Q: Which surface of the target does this nanobody cover? The target is an SCP domain-containing protein from flowering plants (Mesangiospermae).

Target sequence: MDTSLLIRYQRDKKSCQFADMSSTKYGMNQLWASGIPVTPQAAVESWVEKKKYYNNVNNTCAPHHNCGVYKQVVWRNSTEVGCAQAKCSKDHVTLIICLYYPPGNVIGQKPY

Starting nanobody: EVQLVESGGGLVQAGGSLRLSCVASGITLSGLFLAWYRQPPGNERDWVATIRKTQIYYADSVKGRFTVSRDNAKNTLYLQMNSLEPEDTATYYCWDMLDRIWGQGTLVTVSS

Structure prediction before any mutation:
Amino acid sequence: MDTSLLIRYQRDKKSCQFADMSSTKYGMNQLWASGIPVTPQAAVESWVEKKKYYNNVNNTCAPHHNCGVYKQVVWRNSTEVGCAQAKCSKDHVTLIICLYYPPGNVIGQKPY
Amino acid sequence: EVQLVESGGGLVQAGGSLRLSCVASGITLSGLFLAWYRQPPGNERDWVATIRKTQIYYADSVKGRFTVSRDNAKNTLYLQMNSLEPEDTATYYCWDMLDRIWGQGTLVTVSS
């Protein structure tokens, strides 16, 4: 599980930035949380709430919503998940990253 | 199209009060990670307050003076600002942390 590597890499910087997803072999969900003590479980719960915008029949998402985070959480073929959190240089900002393996959101496939 | 539209800004005398509104369209605000930020002239955006479900958190600089509330039936987030000071002068933004959507901002000017 490589989430700790990504979080450790970000921990020493003043500006918590979203991790670059383009070269990882994992699916990745991120939450940049201001002012709230957020846990990975709370982040996952919030991503799952996007279900109400997702239509599985035709694999579509309501306009201007991000269903990819929901689809990754429930992705049937993703059998491993690891999450970590890091505090940013500002005391009230937390970055939550969850990695999924095998990655979900494969073009042309549905999560279930 | 998803939009967050702030309103209620204006010129107010020091010591006065003002209530800002953030009306969402194209998304439902209930149960989401929502925040108020402000950007003083010539400065970076600063976190003001966060609400998730029933949990509300404030920056130390506004505790006791600002109150966040939500009306789910109107899909609206509020910021009640009391005991305003000149350093509260800023453009105020609402922010949906999960969808990474900023509002357009509403200007508050506090005169001495």
């Amino acid at each position: 599980m490589d989430t700790s590597l990504l979080i450790r890499y970000q921990r020493d910087k003043k500006s918590c930035q979203f991790a670059d997803m383009s070269s990882t072999k994992y699916g990745m969900n991120q939450l940049w949380a201001s002012g709230i003590p957020v846990t990975p479980q709370a982040a996952v719960e919030s991503w799952v709430e996007k279900k109400k915008y997702y239509n599985n029949v035709n694999n579509t998402c309501a306009p201007h919503h991000n269903c990819g985070v929901y689809k990754q959480v429930v992705w049937r073929n993703s059998t491993e998940v690891g999450c970590a959190q890091a505090k940013c240089s500002k005391d009230h900002v937390t970055l939550i990253i969850c990695l999924y393996y095998p990655p979900g959101n494969v073009i042309g496939q549905k999560p279930y | 199209e998803v939009q967050l539209v702030e309103s209620g800004g204006g010129l107010v005398q020091a010591g006065g009060s003002l209530r800002l509104s953030c009306v969402a369209s194209g998304i439902t605000l209930s149960g989401l990670f929502l925040a108020w930020y402000r950007q003083p002239p010539g400065n970076e955006r600063d976190w003001v307050a966060t609400i998730r479900k029933t949990q509300i958190y404030y920056a130390d600089s506004v505790k006791g003076r600002f109150t966040v509330s939500r009306d789910n039936a109107k899909n609206t987030l509020y910021l009640q600002m009391n005991s305003l000071e000149p350093e509260d002068t800023a453009t105020y933004y609402c922010w949906d942390m999960l969808d990474r959507i900023w509002g357009q901002g509403t200007l508050v000017t506090v005169s001495s």

A: It covers a strand and loop, target Leu31 to Val38, the neighbouring helix carrying Glu45, Ser46 and Lys50, and nearby loops. Numbering is sequential along each chain, with no antibody scheme. All structures and binding effects here are a model's predictions, presumably reasonable but not measured.

Q: Does glutamine 55 to glutamate, in the binder's CDR2, improve the fit?

A: No, predicted binding is about the same. Gln55 only grazes target Ile36, and glutamate finds no lasting partner. The starting design remains the current lead.

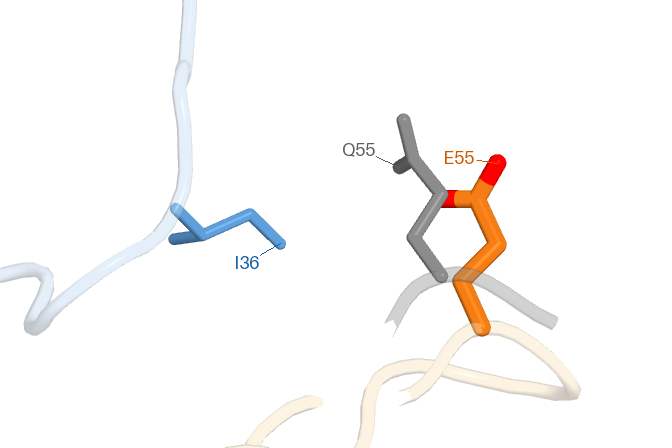
Glutamine 55 to glutamate near target Ile36, with the old side chain gray, the new orange and target residues blue. Throughout, dashed lines are the polar contacts of just the one model drawn; the description keeps to bonds found in a majority of the models.

Q: Up, down or flat after leucine 98 to arginine plus arginine 100 to serine, in CDR3?

A: Far down, by prediction. Leu98 rests against target Ser46, and Arg100 against target Phe18. The variant cannot be placed reliably. Arginine near target Lys50 might be repelled, but the two mutations can't be separated.

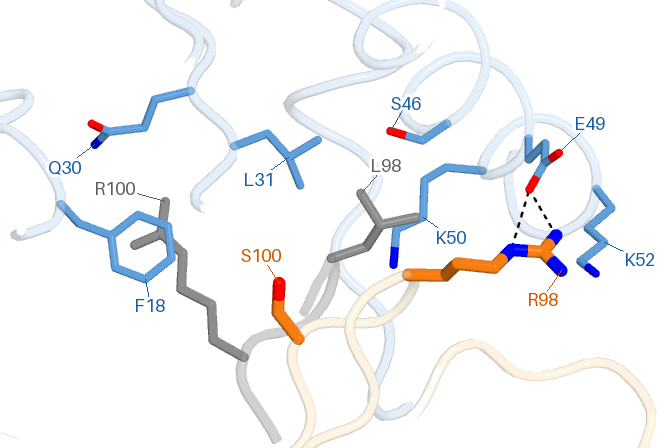
Leucine 98 to arginine and arginine 100 to serine, with target Phe18, Ser46 and Lys50.

Q: Does leucine 98 to tyrosine with aspartate 99 to serine weaken or strengthen the grip?

A: It is predicted to weaken it greatly, leaving no dependable pose. Serine cannot keep Asp99's salt bridge to target Lys50, and tyrosine may be too bulky for Leu98's place beside target Ser46.

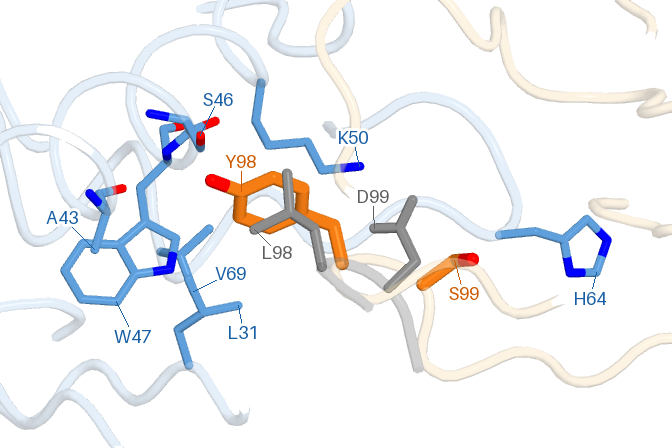
Leucine 98 to tyrosine and aspartate 99 to serine, overlaid on the earlier pose, with target Ser46, Trp47 and Lys50.

Q: Would lysine 53 to arginine, in CDR2, hurt binding?

A: No real effect is expected. Lys53 brushes target Glu45 and Glu49, while arginine forms a salt bridge with Glu49. Binder Gly26 and Ile27 lose contact with target His65, though Ile27 gains target His64. These changes may cancel, and the current lead stays.

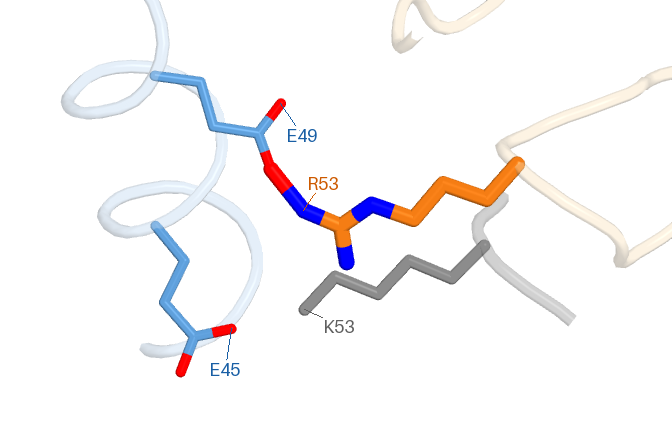
Lysine 53 to arginine beside target Glu45 and Glu49.

Q: Tell me if phenylalanine 33 to serine, in CDR1, compromises binding.

A: Yes, predicted binding drops. Phe33 nestles among target Leu31, Ile36, Val38 and Ser46, a mostly hydrophobic patch. Small, polar serine probably leaves it uncovered, and the pose becomes uncertain.

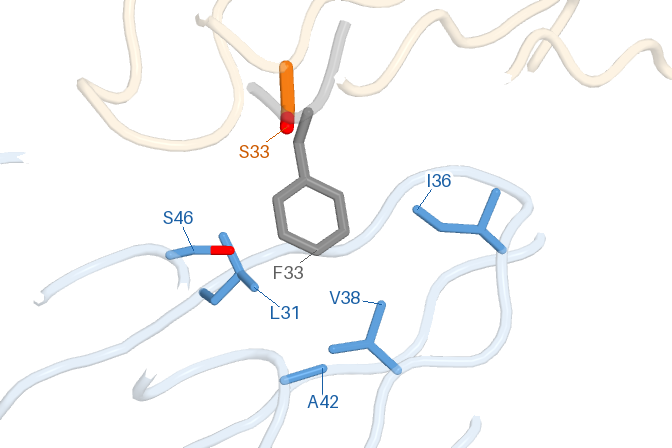
Phenylalanine 33 to serine among target Leu31, Ile36, Val38 and Ser46.

Q: Does tyrosine 57 to tryptophan with aspartate 99 to glycine improve complementarity?

A: No, modelled binding is far worse. Tyr57, in CDR2, lies along target Gly35, Ile36 and Pro37, and Asp99 pairs with target Lys50. Enlarging the ring and removing the charge together leave no trustworthy placement.

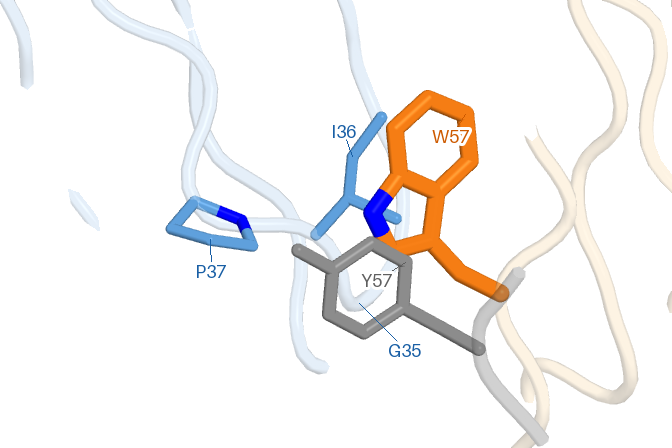
Tyrosine 57 to tryptophan beside target Gly35, Ile36 and Pro37.

Q: Which way does binding go after isoleucine 27 to threonine, in CDR1?

A: It stays roughly flat in the prediction. Ile27 leans on target His65, whereas threonine hydrogen bonds to target Tyr53, and binder Phe33 loses target Ser46. It looks like an even trade, so Ile27 stays.

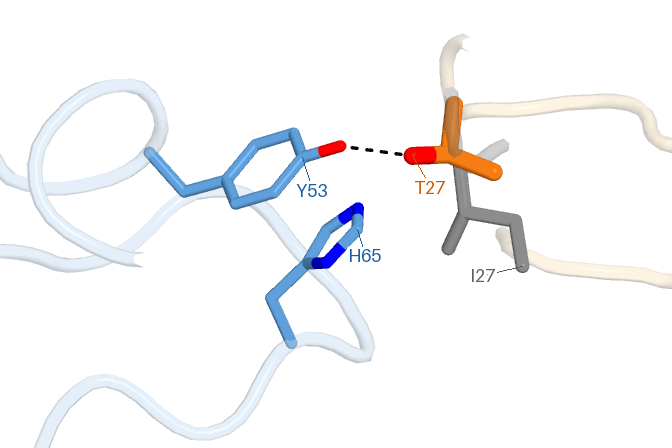
Isoleucine 27 to threonine with target Tyr53 and His65.

Q: What do phenylalanine 33 to tyrosine and methionine 97 to phenylalanine do to the grip?

A: They are predicted to weaken it sharply, with no settled pose. Met97, in CDR3, sits against target Ala33 and Ser34, where a rigid ring may not fit. Tyrosine also brings a hydroxyl to Phe33's hydrophobic patch. Either could be responsible.

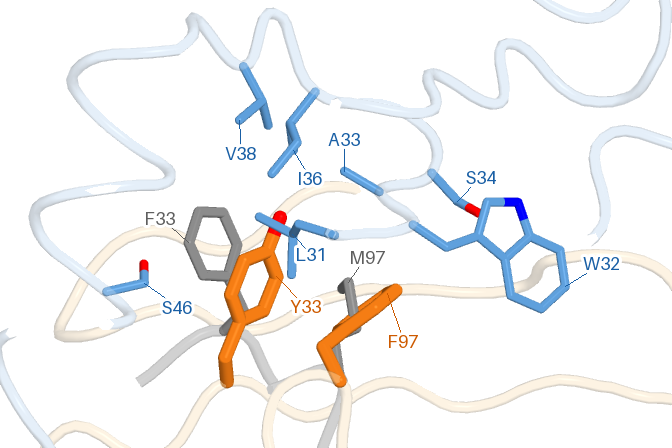
Phenylalanine 33 to tyrosine and methionine 97 to phenylalanine, with target Leu31, Ala33, Ser34 and Ile36.

Q: Would threonine 28 to phenylalanine with threonine 50 to histidine hurt?

A: Yes, badly, by prediction. In CDR1, Thr28 hydrogen bonds to target Tyr53. In CDR2, Thr50 bonds to the backbone of target Ser34 and touches target Ile36. Rings probably cannot reproduce these close hydroxyl contacts, and no clear pose emerges.

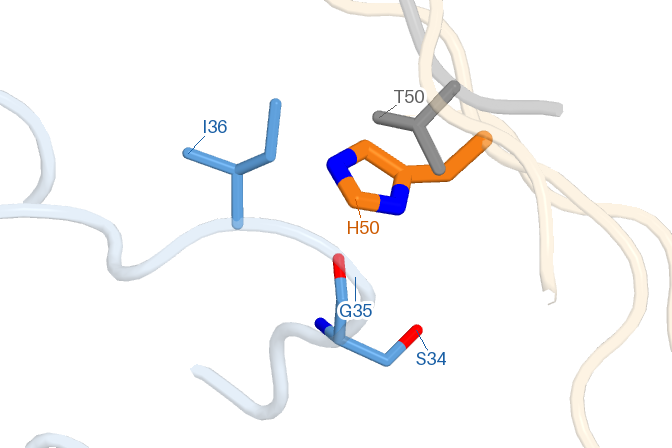
Threonine 50 to histidine beside target Ser34, Gly35 and Ile36.

Q: Does isoleucine 56 to threonine with methionine 97 to serine compromise binding?

A: No, it is predicted to strengthen it. Serine trades Met97's contacts for a hydrogen bond to the backbone of target Trp32, and binder Leu98 gains target Lys50. Position 56, in CDR2, has no stable target contact either way, so serine is the likelier cause, though neither is tested alone. This variant becomes the current lead.

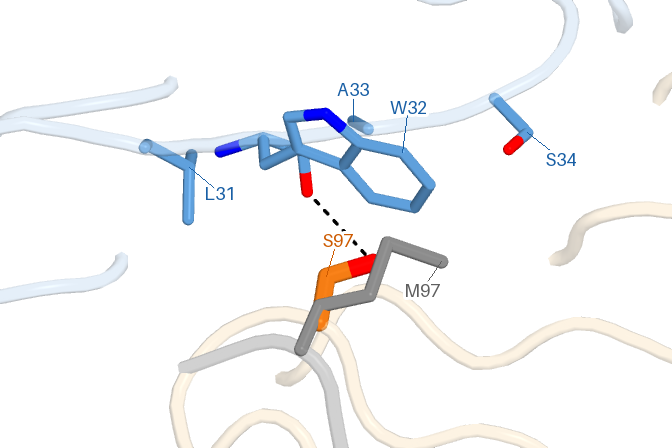
Methionine 97 to serine along target Leu31, Trp32, Ala33 and Ser34.

Q: Does aspartate 99 to tyrosine improve the fit?

A: No, computed binding is far worse, and the binder's position becomes unclear. Neutral, bulky tyrosine cannot form the salt bridge with target Lys50. As a lone mutation, it suggests that losing Asp99 could also explain the earlier pairs that replace it.

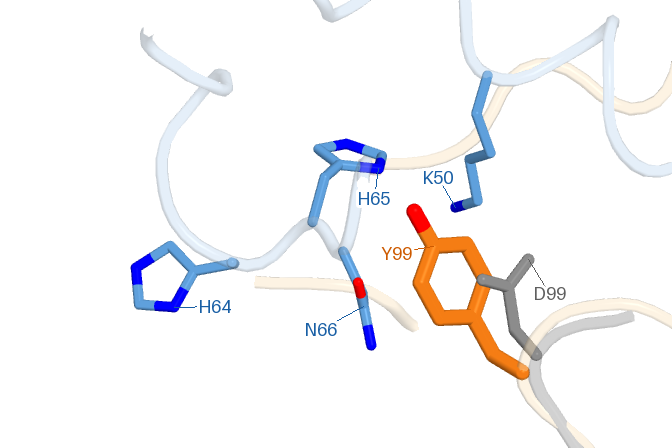
Aspartate 99 to tyrosine, overlaid on the earlier pose, with target Lys50, His64 and His65.

Q: Up, down or flat after threonine 28 to asparagine?

A: Up, in the model. Asparagine keeps the backbone hydrogen bond to target Tyr53 but loses threonine's side-chain bond. Binder Tyr37 gains target Trp32, and binder Leu98 gains target Trp47, so the benefit may come from subtle reseating. Asn28 joins the current lead.

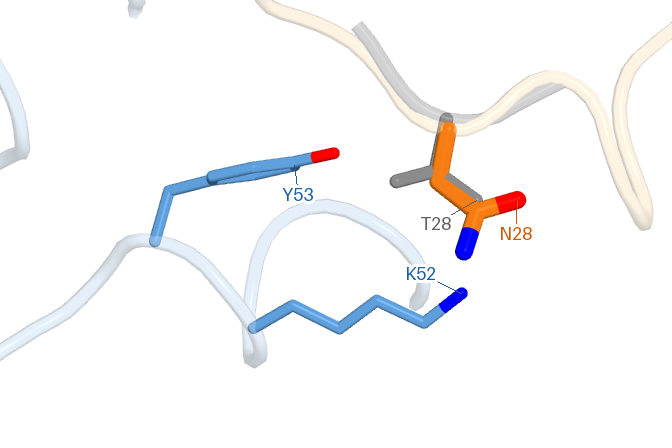
Threonine 28 to asparagine near target Lys52 and Tyr53.

Q: Does leucine 32 to arginine, in CDR1, loosen or tighten the grip?

A: It is predicted to tighten it. Leu32 touches target Glu49, while arginine sits near the like charge of target Lys50. Binder Ile27 loses target His65, and Asn28 loses its bond to target Tyr53. These contacts don't explain the gain, but Arg32 is carried forward.

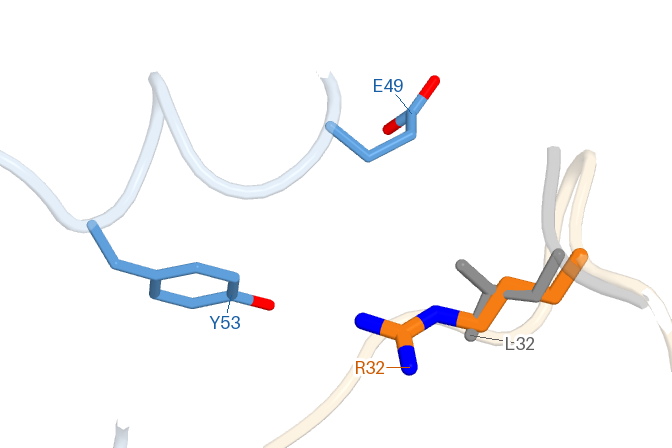
Leucine 32 to arginine with target Glu49 and Tyr53.

Q: Would aspartate 99 to tryptophan with arginine 100 to valine hurt?

A: Yes, a large loss is expected, with no reliable pose. The pair removes the charge facing target Lys50 and shortens the side chain reaching target Phe18.

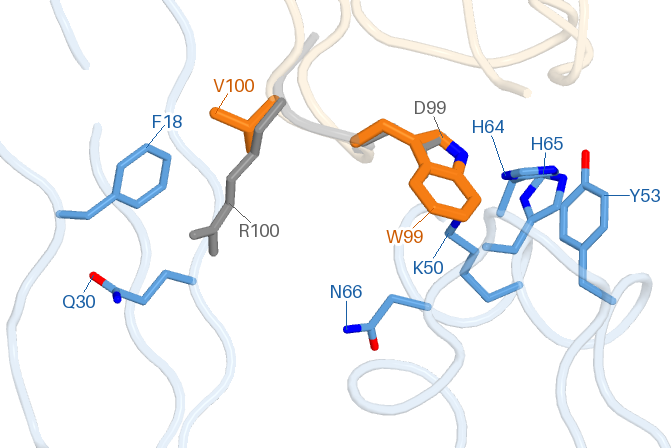
Aspartate 99 to tryptophan and arginine 100 to valine, overlaid on the earlier pose, with target Phe18 and Lys50.

Q: Tell me if phenylalanine 33 to valine with leucine 98 to tyrosine compromises binding.

A: Yes, severely, by prediction, and the placement is doubtful. Valine may underfill the patch around target Leu31, Ile36 and Val38. Tyrosine may crowd target Ser46, Trp47 and Lys50, where Leu98 fits. Their shares are unknown.

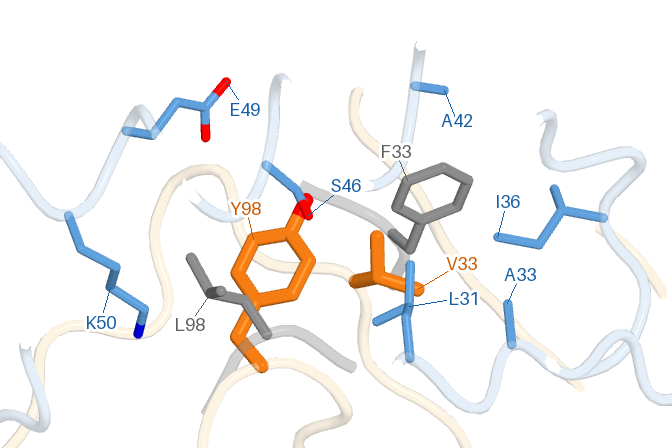
Phenylalanine 33 to valine and leucine 98 to tyrosine, with target Leu31, Ile36, Ser46 and Lys50.

Q: Does asparagine 28 to leucine with arginine 32 to asparagine improve complementarity?

A: No, predicted binding is far worse. Position 28 goes from skimming target Lys52 and Tyr53 to a backbone bond with Tyr53. Position 32 leaves target Lys50 and just reaches target Glu49. Despite some gains elsewhere, binder Thr50 loses target Ile36 and Tyr57 loses target Pro37, which may matter more.

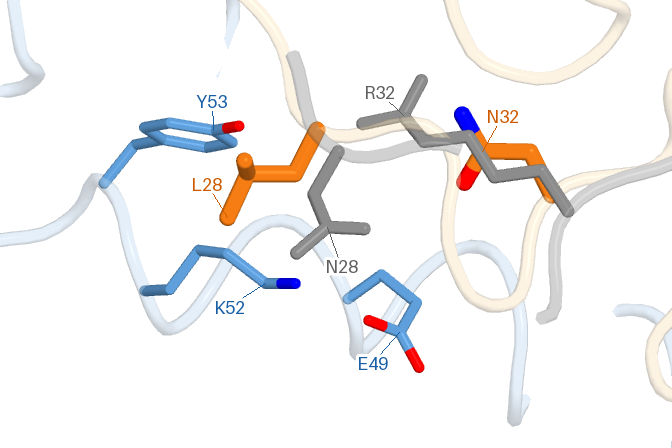
Asparagine 28 to leucine and arginine 32 to asparagine, with target Glu49, Lys52 and Tyr53.

Q: Up, down or flat after tyrosine 57 to tryptophan alone?

A: Steeply down, in the model. Tryptophan keeps target Ile36 but loses Gly35 and Pro37. Binder Trp102 gains target Trp32 as Tyr37 loses it, and binder Trp47 loses a backbone bond to target Asp91. The larger ring seems to shift the whole binder.

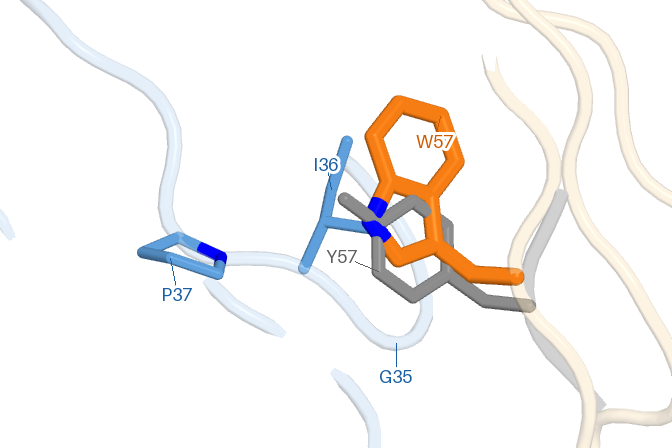
Tyrosine 57 to tryptophan against target Gly35, Ile36 and Pro37.

Q: Does serine 97 to isoleucine weaken or strengthen the grip?

A: It is predicted to weaken it greatly, leaving the pose unresolved. Ser97 touches target Leu31 and bonds to the backbone of target Trp32. Isoleucine has no hydroxyl, and since flexible methionine is tolerated here, its branched shape may also be a problem.

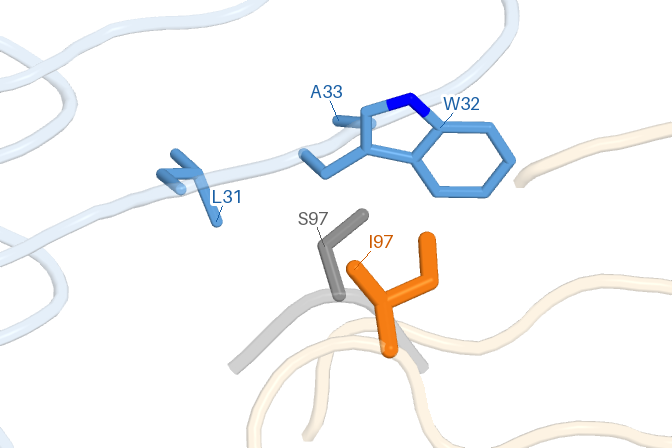
Serine 97 to isoleucine beside target Leu31, Trp32 and Ala33.

Q: Would arginine 100 to tyrosine hurt?

A: Yes, it is predicted to hurt considerably. Tyrosine keeps target Phe18 and adds a hydrogen bond to the backbone of target Gln30, while binder Asn28 regains target Tyr53. But binder Ser97 loses its bond to target Trp32, which may be only part of the explanation.

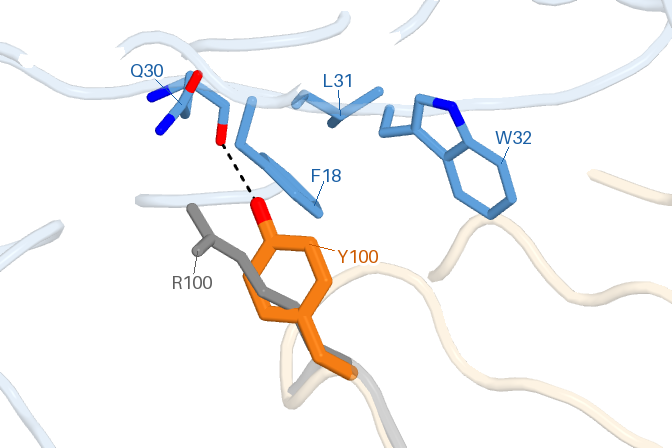
Arginine 100 to tyrosine with target Phe18, Gln30, Leu31 and Trp32.

Q: Which design is best overall?

A: The one combining threonine 28 to asparagine, leucine 32 to arginine, isoleucine 56 to threonine and methionine 97 to serine. Its predicted binding is far better than the starting design's, and its interface is modelled with confidence.

Final sequence: EVQLVESGGGLVQAGGSLRLSCVASGINLSGRFLAWYRQPPGNERDWVATIRKTQTYYADSVKGRFTVSRDNAKNTLYLQMNSLEPEDTATYYCWDSLDRIWGQGTLVTVSS

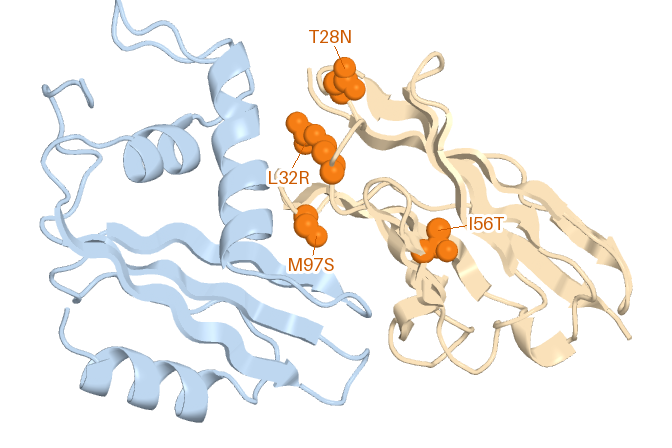
The final complex, with the target pale blue, the binder pale orange and the mutated side chains as orange spheres.

Q: What does this target want from a binder?

A: The predictions favor phenylalanine at binder position 33 for the hydrophobic patch, tyrosine at 57 along target Gly35 to Pro37, aspartate at 99 for target Lys50, and arginine at 100 against target Phe18. They also favor small hydroxyl side chains at 50 and 97, bonding to the target's backbone, and leucine at 98 against the helix, though the evidence for 50 and 98 comes only from paired mutations. Asn28 and Arg32 help for less clear reasons, and positions 27, 53 and 55 tolerate the changes tried.

They disfavor shrinking Phe33, replacing Asp99, and putting larger or branched hydrophobic side chains at Tyr57 or Ser97. An extra hydrogen bond or salt bridge brings no predicted gain by itself when other contacts give way.